Researcher: The target is the putative DNA-binding transcriptional regulator YafY, from Actinomycetes.

Target sequence: MTSAASRDNHLTVRRVERQQHLIERLHASADRVTVGTLAHDFGVSERTIARDIERLRLSGVPVDVAPGRGGGAVIVRRADIPPIAFDLREIAALISSLTALGPTASESATSAMRKLTTALTGA

Starting minibinder: SNEDALVIQADTPEGQAIIKFLVGFAKEVYIFLKKKAKKDPGNKEINEILEILEQLHNLLLSYELQ

Modeller: All structures and binding outcomes here are predictions, with no measurements behind them.

Researcher: Does L65Q represent an improvement in binding?

Modeller: No, a predicted regression. The binder's Leu65, at the end of its second helix, rests against target Ile23, Glu24 and His27. Glutamine probably suits that partly nonpolar patch less well, though the variant cannot be placed reliably. The starting design stays.

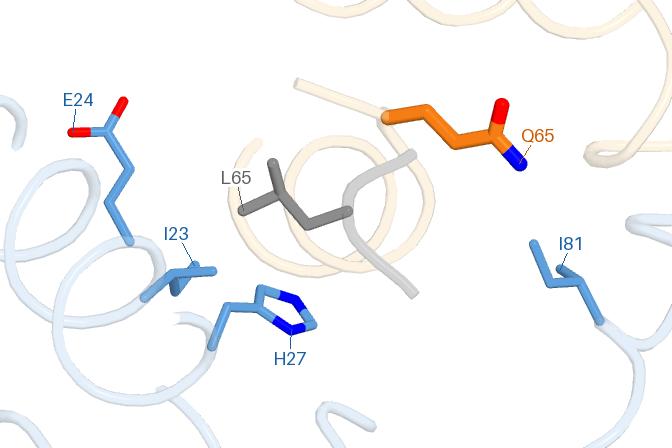
L65Q beside target Ile23, Glu24, His27 and Ile81, with the old side chain gray, the new one orange and target residues blue. The close-ups each come from a single predicted structure, whose polar contacts are dashed; a bond that most other predictions lack is treated as absent in the text.

Researcher: Is F32L an upgrade over the starting design?

Modeller: Yes, a predicted upgrade, and it carries forward. Both side chains touch target Leu101 from the binder's first helix. With leucine, binder Lys36 also reaches target Ala100 and Leu101, and binder Leu33 meets Leu101, although hydrogen bonds to the target's backbone disappear elsewhere. The smaller residue may let its neighbours settle closer.

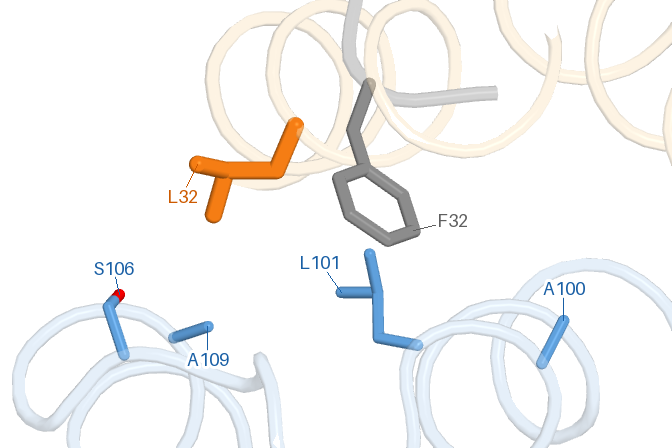
F32L beside target Ala100, Leu101, Ser106 and Ala109.

Researcher: Weaker or stronger with L60A?

Modeller: Much weaker, by prediction. Leu60, in the binder's second helix, lies against target Ile84 and Phe86. The variant has no dependable structure, but alanine is probably too short to cover these hydrophobic strand residues.

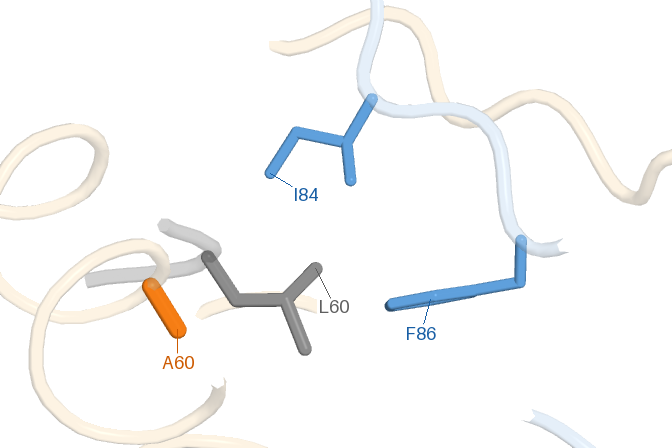
L60A beside target Ile84 and Phe86.

Researcher: Is binding enhanced by L65H?

Modeller: No, predicted binding is greatly diminished. Histidine's placement is uncertain, but like glutamine it brings polar atoms where the binder's leucine meets target Ile23, Glu24 and His27. Both rounds suggest a preference for a nonpolar side chain here.

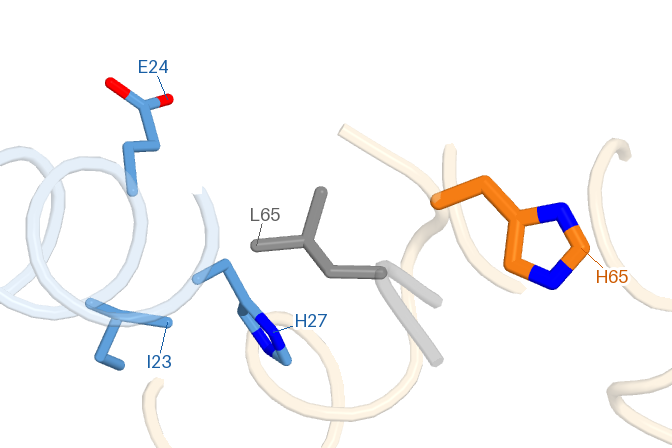
L65H beside target Ile23, Glu24 and His27.

Researcher: So if I introduce F21A, does binding go down?

Modeller: Yes, predicted binding drops. Phe21, in the binder's first helix, sits against target Ala112, whereas alanine only grazes Ala112 and Lys115. Binder Lys36 also loses target Leu101. In this design, removing the ring seems to leave space that nothing else fills.

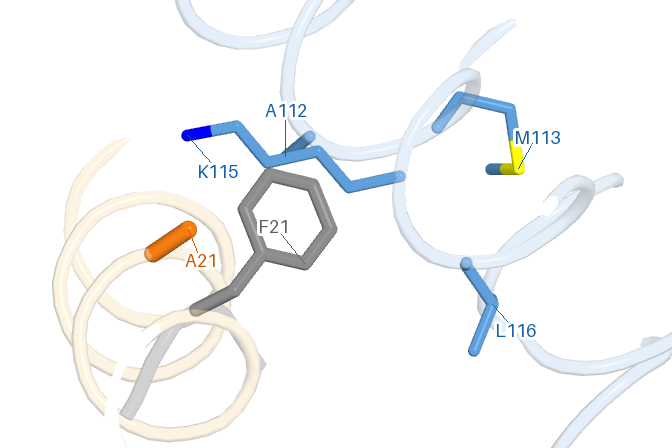
F21A beside target Ala112, Met113, Lys115 and Leu116.

Researcher: Would you expect F25R with L59H to help the binder engage?

Modeller: No, I expect them to hinder it severely. Binder Phe25 nestles among target Leu94, Leu98 and Ala112, while binder Leu59 touches target Gly60 and Ile84. Burying charged or polar groups there is probably costly, but no reliable arrangement emerges and neither mutation can be singled out.

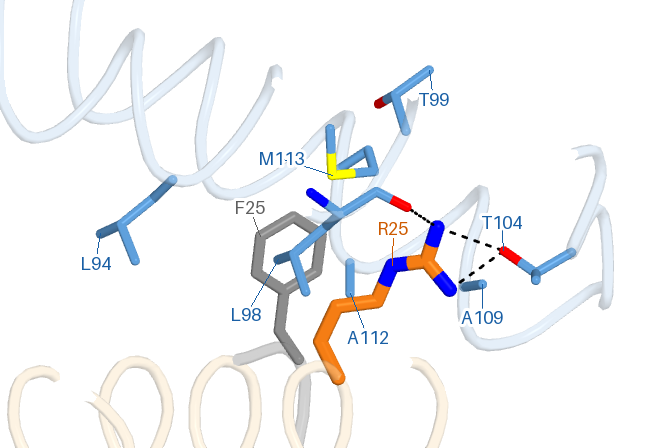
F25R among target residues including Leu94, Leu98 and Ala112.

Researcher: Does L53H with Y63M represent an improvement?

Modeller: No, a large predicted regression. In the binder's second helix, Leu53 skims target Leu94 and Ser97, and Tyr63 lies against target Ile81 and Ile84. Added polarity at the first position or the missing ring at the second could be responsible; the new contacts are too uncertain to tell.

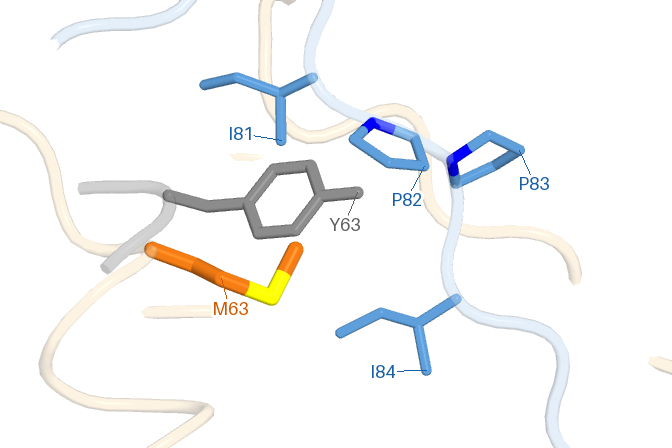
Y63M beside target Ile81, Pro82, Pro83 and Ile84.

Researcher: Is K34D an upgrade over the best design so far?

Modeller: Yes, it is a computed upgrade and is kept alongside F32L. Lys34, in the binder's first helix, has no lasting target contact in that design. Aspartate hydrogen-bonds to target Thr12 and touches Val13, so a short acceptor seems well suited to the threonine's hydroxyl.

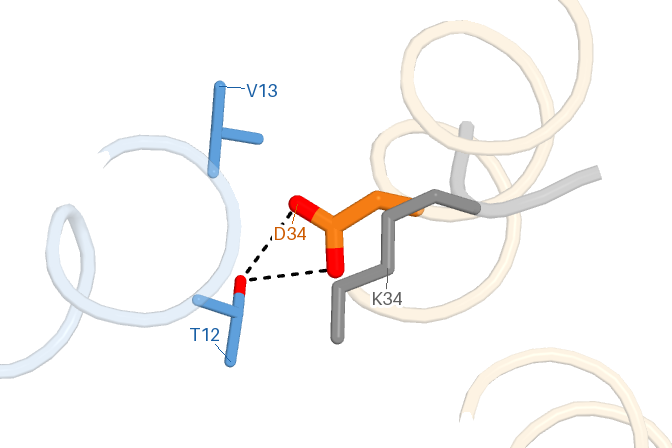
K34D beside target Thr12 and Val13.

Researcher: Weaker or stronger with I8L and K27R?

Modeller: Far weaker in the prediction. Binder residue 8 still pairs its backbone with target Ile84 and touches Phe86, and binder residue 27 still hydrogen-bonds to target Gln20. Elsewhere, binder Asp34 loses its bond to target Thr12, and binder Leu56 leaves target Glu90. The contacts at the mutated positions don't explain the drop.

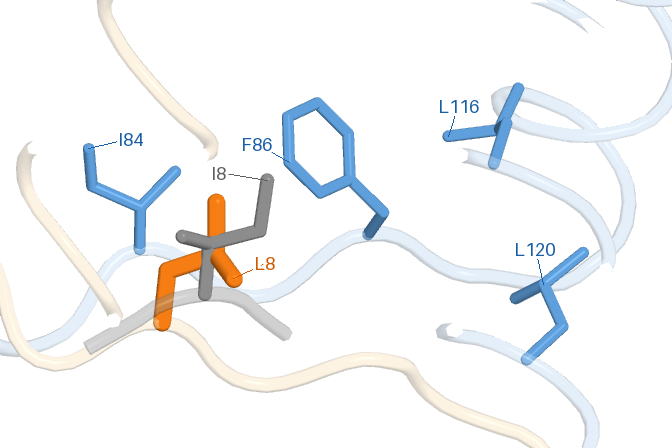
I8L beside target Ile84, Phe86, Leu116 and Leu120.

Researcher: Is binding enhanced by L32F?

Modeller: No, modelled binding is diminished. The restored phenylalanine still touches target Leu101, but binder Asp34 loses its bond to target Thr12, and binder Ile49 leaves target Ser96 and Ser97. As in the second round, the ring's bulk appears to affect how other residues sit.

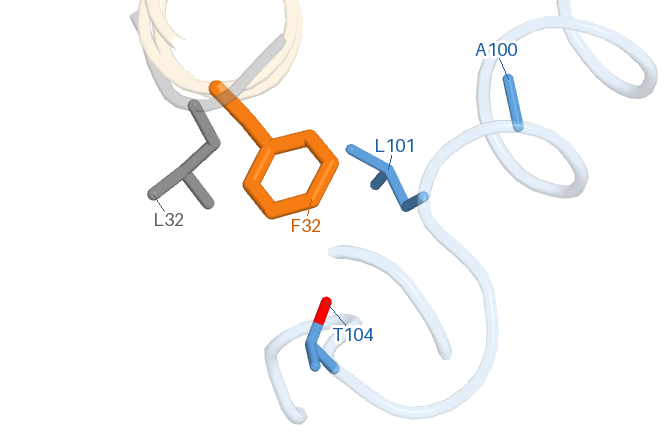
L32F beside target Ala100, Leu101 and Thr104.

Researcher: If I introduce V7F and Q9V, does binding go down?

Modeller: Yes, it is predicted to drop. On the binder's strand, residue 7 touches target Pro83 and Ala85 either way, and binder residue 9, in the following loop, still only brushes Pro83. Among other shifts, binder Ala5 loses its backbone hydrogen bond with target Phe86, so the pair may disturb the strand pairing.

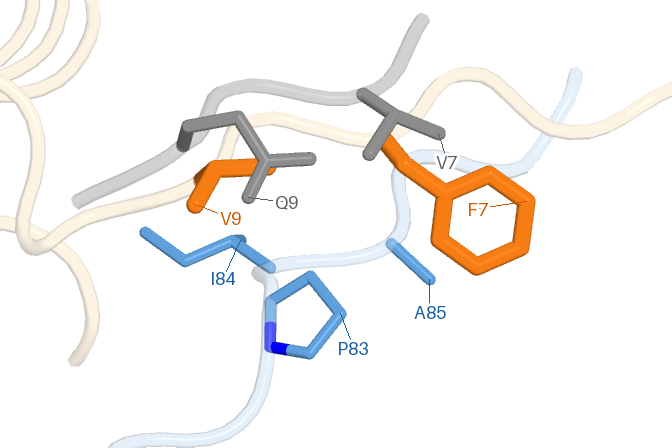
V7F and Q9V beside target Pro83, Ile84 and Ala85.

Researcher: Would you expect V7L with Y30L to help?

Modeller: No, they are expected to hinder engagement. Binder residue 7 keeps target Ala85 but loses Pro83. In the binder's first helix, Tyr30 spans target Thr12, Val13 and Val16, while leucine reaches only Val16. The backbone bond from binder Ala5 to target Phe86 goes again. Either mutation could contribute.

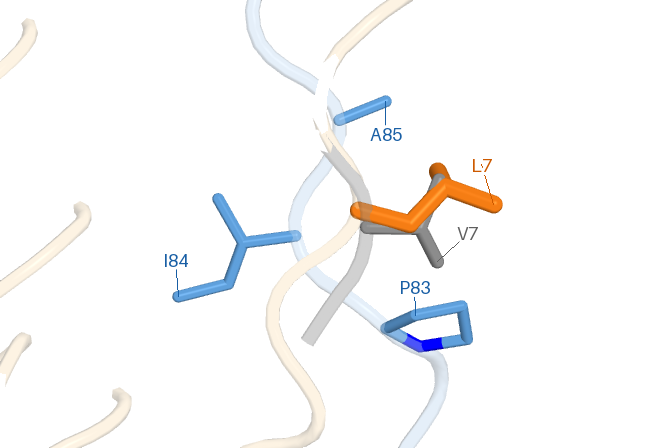
V7L beside target Pro83, Ile84 and Ala85.

Researcher: Is D34E with I52G an improvement?

Modeller: No, a computed regression. Binder Glu34 touches target Thr12 without aspartate's hydrogen bond. In the binder's second helix, glycine gives up Ile52's contacts with target Glu90 and Ala93, and may also loosen the helix. This round doesn't separate those costs.

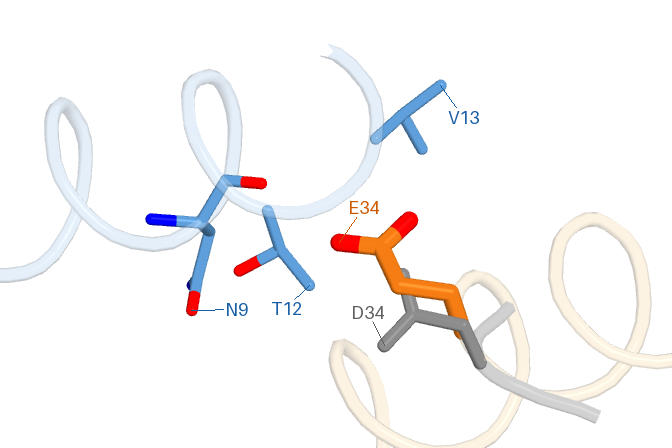
D34E beside target Asn9, Thr12 and Val13.

Researcher: Is N58Q with Q66V an upgrade?

Modeller: No, a predicted downgrade. In the binder's second helix, Gln58 keeps asparagine's hydrogen bonds to target Gln19 and Ser59 but loses Ile23. The binder's terminal residue goes from faint contacts to none that persist, and its Leu65 leaves target Ile23 and Glu24. New polar contacts elsewhere apparently don't make up for that packing.

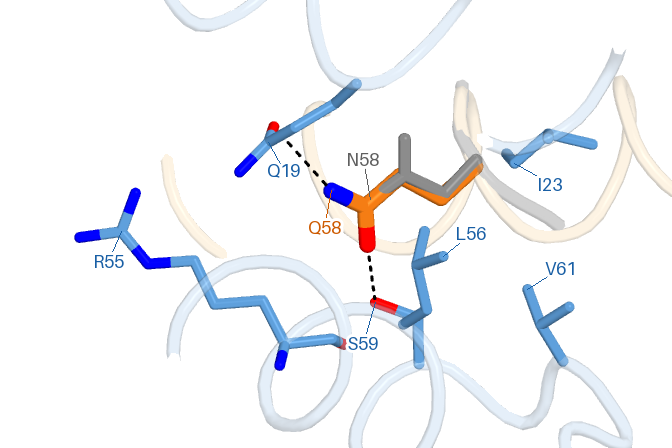
N58Q among target residues including Gln19, Ile23, Leu56 and Ser59.

Researcher: Weaker or stronger with Q9L and L59S?

Modeller: Much weaker, as modelled. Binder Leu9 sits more firmly on target Pro83, but serine gives up binder Leu59's contact with target Gly60 and only skims Ser59 and Val61. Binder Asn58 also loses its hydrogen bond to target Ser59. Loosening around the serine is plausible, though Q9L may contribute.

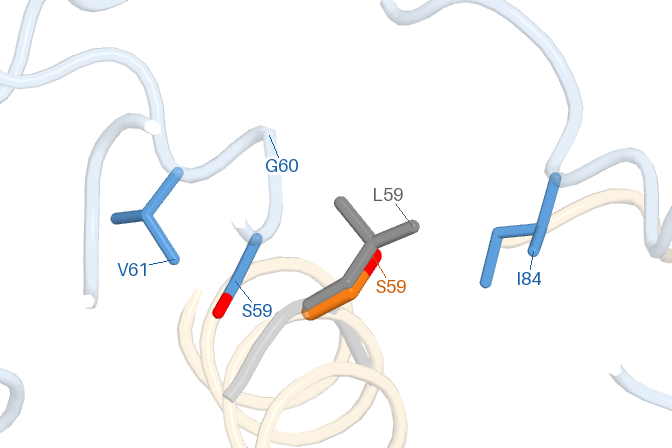
L59S beside target Ser59, Gly60, Val61 and Ile84.

Researcher: Is binding enhanced by Q9L with F25M?

Modeller: No, predicted binding is sharply diminished. Binder Met25 keeps target Leu98 and Ala112 but misses Leu94, so it may fill that hydrophobic patch less fully than phenylalanine. Binder Leu9 again meets target Pro83, and since Q9L appears in both this round and the previous one, it could share the blame.

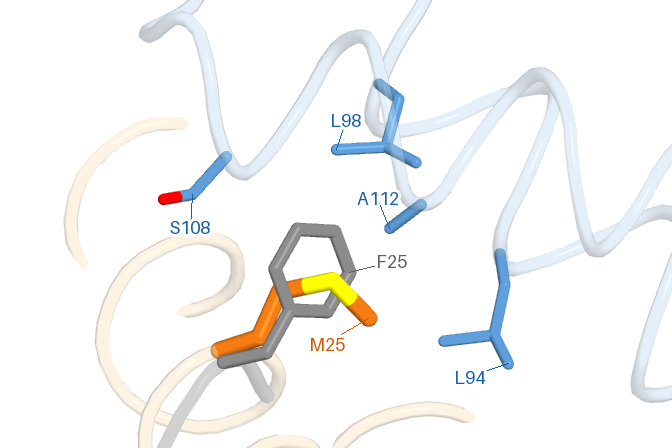
F25M beside target Leu94, Leu98, Ser108 and Ala112.

Researcher: If I introduce D4V and L6F, does binding go down?

Modeller: No, predicted binding goes up, and both carry forward. On the binder's strand, Phe6 keeps leucine's backbone bond to target Phe86 and its packing with Phe86 and Leu120, while trading Ile91 for Ala119. Binder residue 4, in the preceding loop, touches target Ala85 either way. A larger ring and one less charge may both suit this nonpolar surface, but their effects aren't separated.

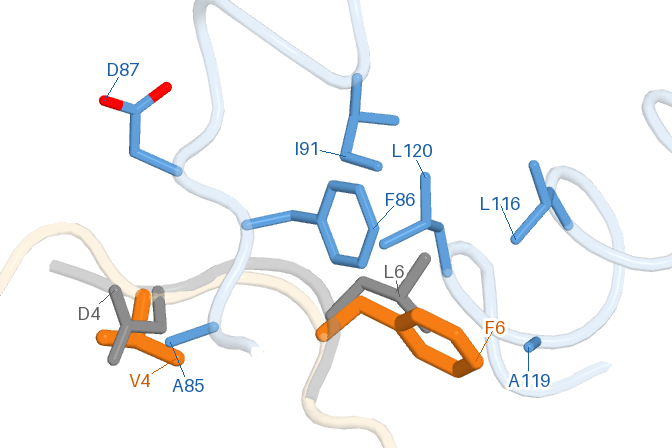
D4V and L6F among target residues including Ala85, Phe86, Ala119 and Leu120.

Researcher: Would you expect L56A to help?

Modeller: No, I expect it to hinder engagement badly. Leu56, in the binder's second helix, reaches target Phe86, Glu90 and Leu94, and alanine holds none of them. Contacts with target Ser96, Ser97 and Ala100 also go. The shorter side chain probably leaves a cavity that gains elsewhere cannot offset.

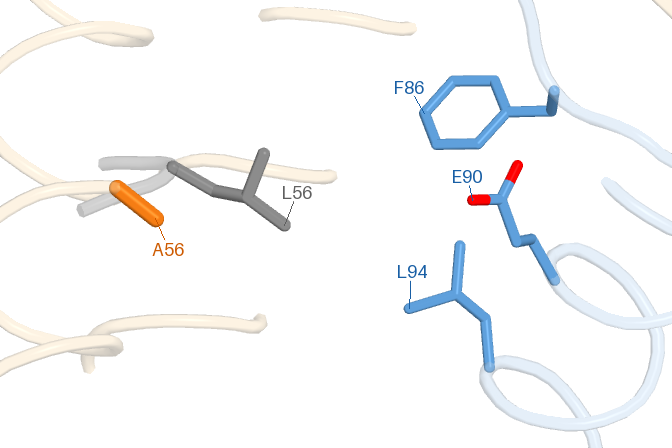
L56A beside target Phe86, Glu90 and Leu94.

Researcher: Does I18L with F21A represent an improvement?

Modeller: Yes, a large predicted improvement, and both are kept. In the binder's first helix, Ile18 has no lasting contact, whereas leucine reaches target Lys115 and Leu116. Binder Ala21 now sits against target Ala112, as the ring does, and adds Lys115. F21A alone is unfavourable in the fifth round, so leucine may supply packing while alanine makes room. That is an inference, since I18L never appears alone and other positions have changed too.

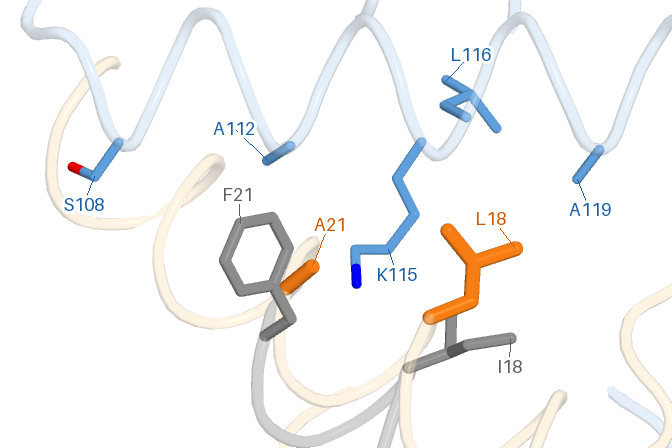
I18L and F21A beside target Ser108, Ala112, Lys115, Leu116 and Ala119.

Researcher: Which design is best overall?

Modeller: The one carrying D4V, L6F, I18L, F21A, F32L and K34D. Its predicted binding is far better than the start's, and its interface is modelled with confidence.

Final sequence: SNEVAFVIQADTPEGQALIKALVGFAKEVYILLDKKAKKDPGNKEINEILEILEQLHNLLLSYELQ

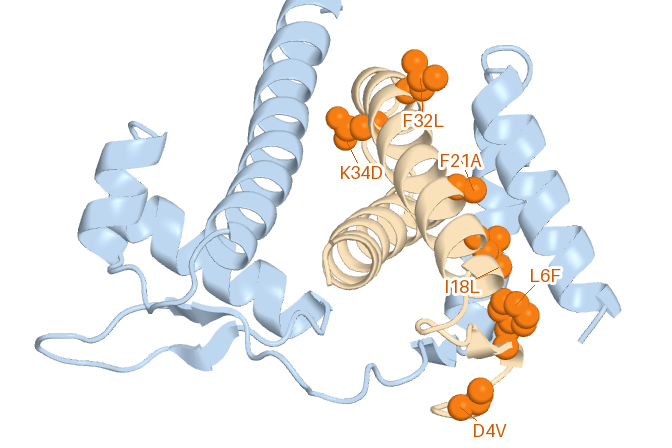
The whole final complex, with the target pale blue, the binder pale orange and side chains that differ from the start as orange spheres.

Researcher: What does this target want from a binder?

Modeller: The predictions favor a binder strand that pairs its backbone with target Ile84 and Phe86, surrounded by hydrophobic side chains. On the binder these include Phe6, Val7 and Ile8, with the clearest evidence for Leu56 and Leu60, where alanine alone is very costly.

Against the target helices bearing Leu94, Leu101 and Leu116, they favor the binder's Phe25, leucine over phenylalanine at 32, and Leu18 paired with a small Ala21. Along the target's long first helix, they favor a nonpolar binder Leu65 by target Ile23 and a short acceptor at binder position 34, whose hydrogen bond moves from target Thr12 to Asn9 in the final model. Binder Glu54 and Asn58 add polar links to target Arg15, Gln19 and Ser59.

They disfavor putting polar or charged groups into the hydrophobic contacts, disturbing the strand pairing, and trimming a large side chain when no neighbour can take over its packing.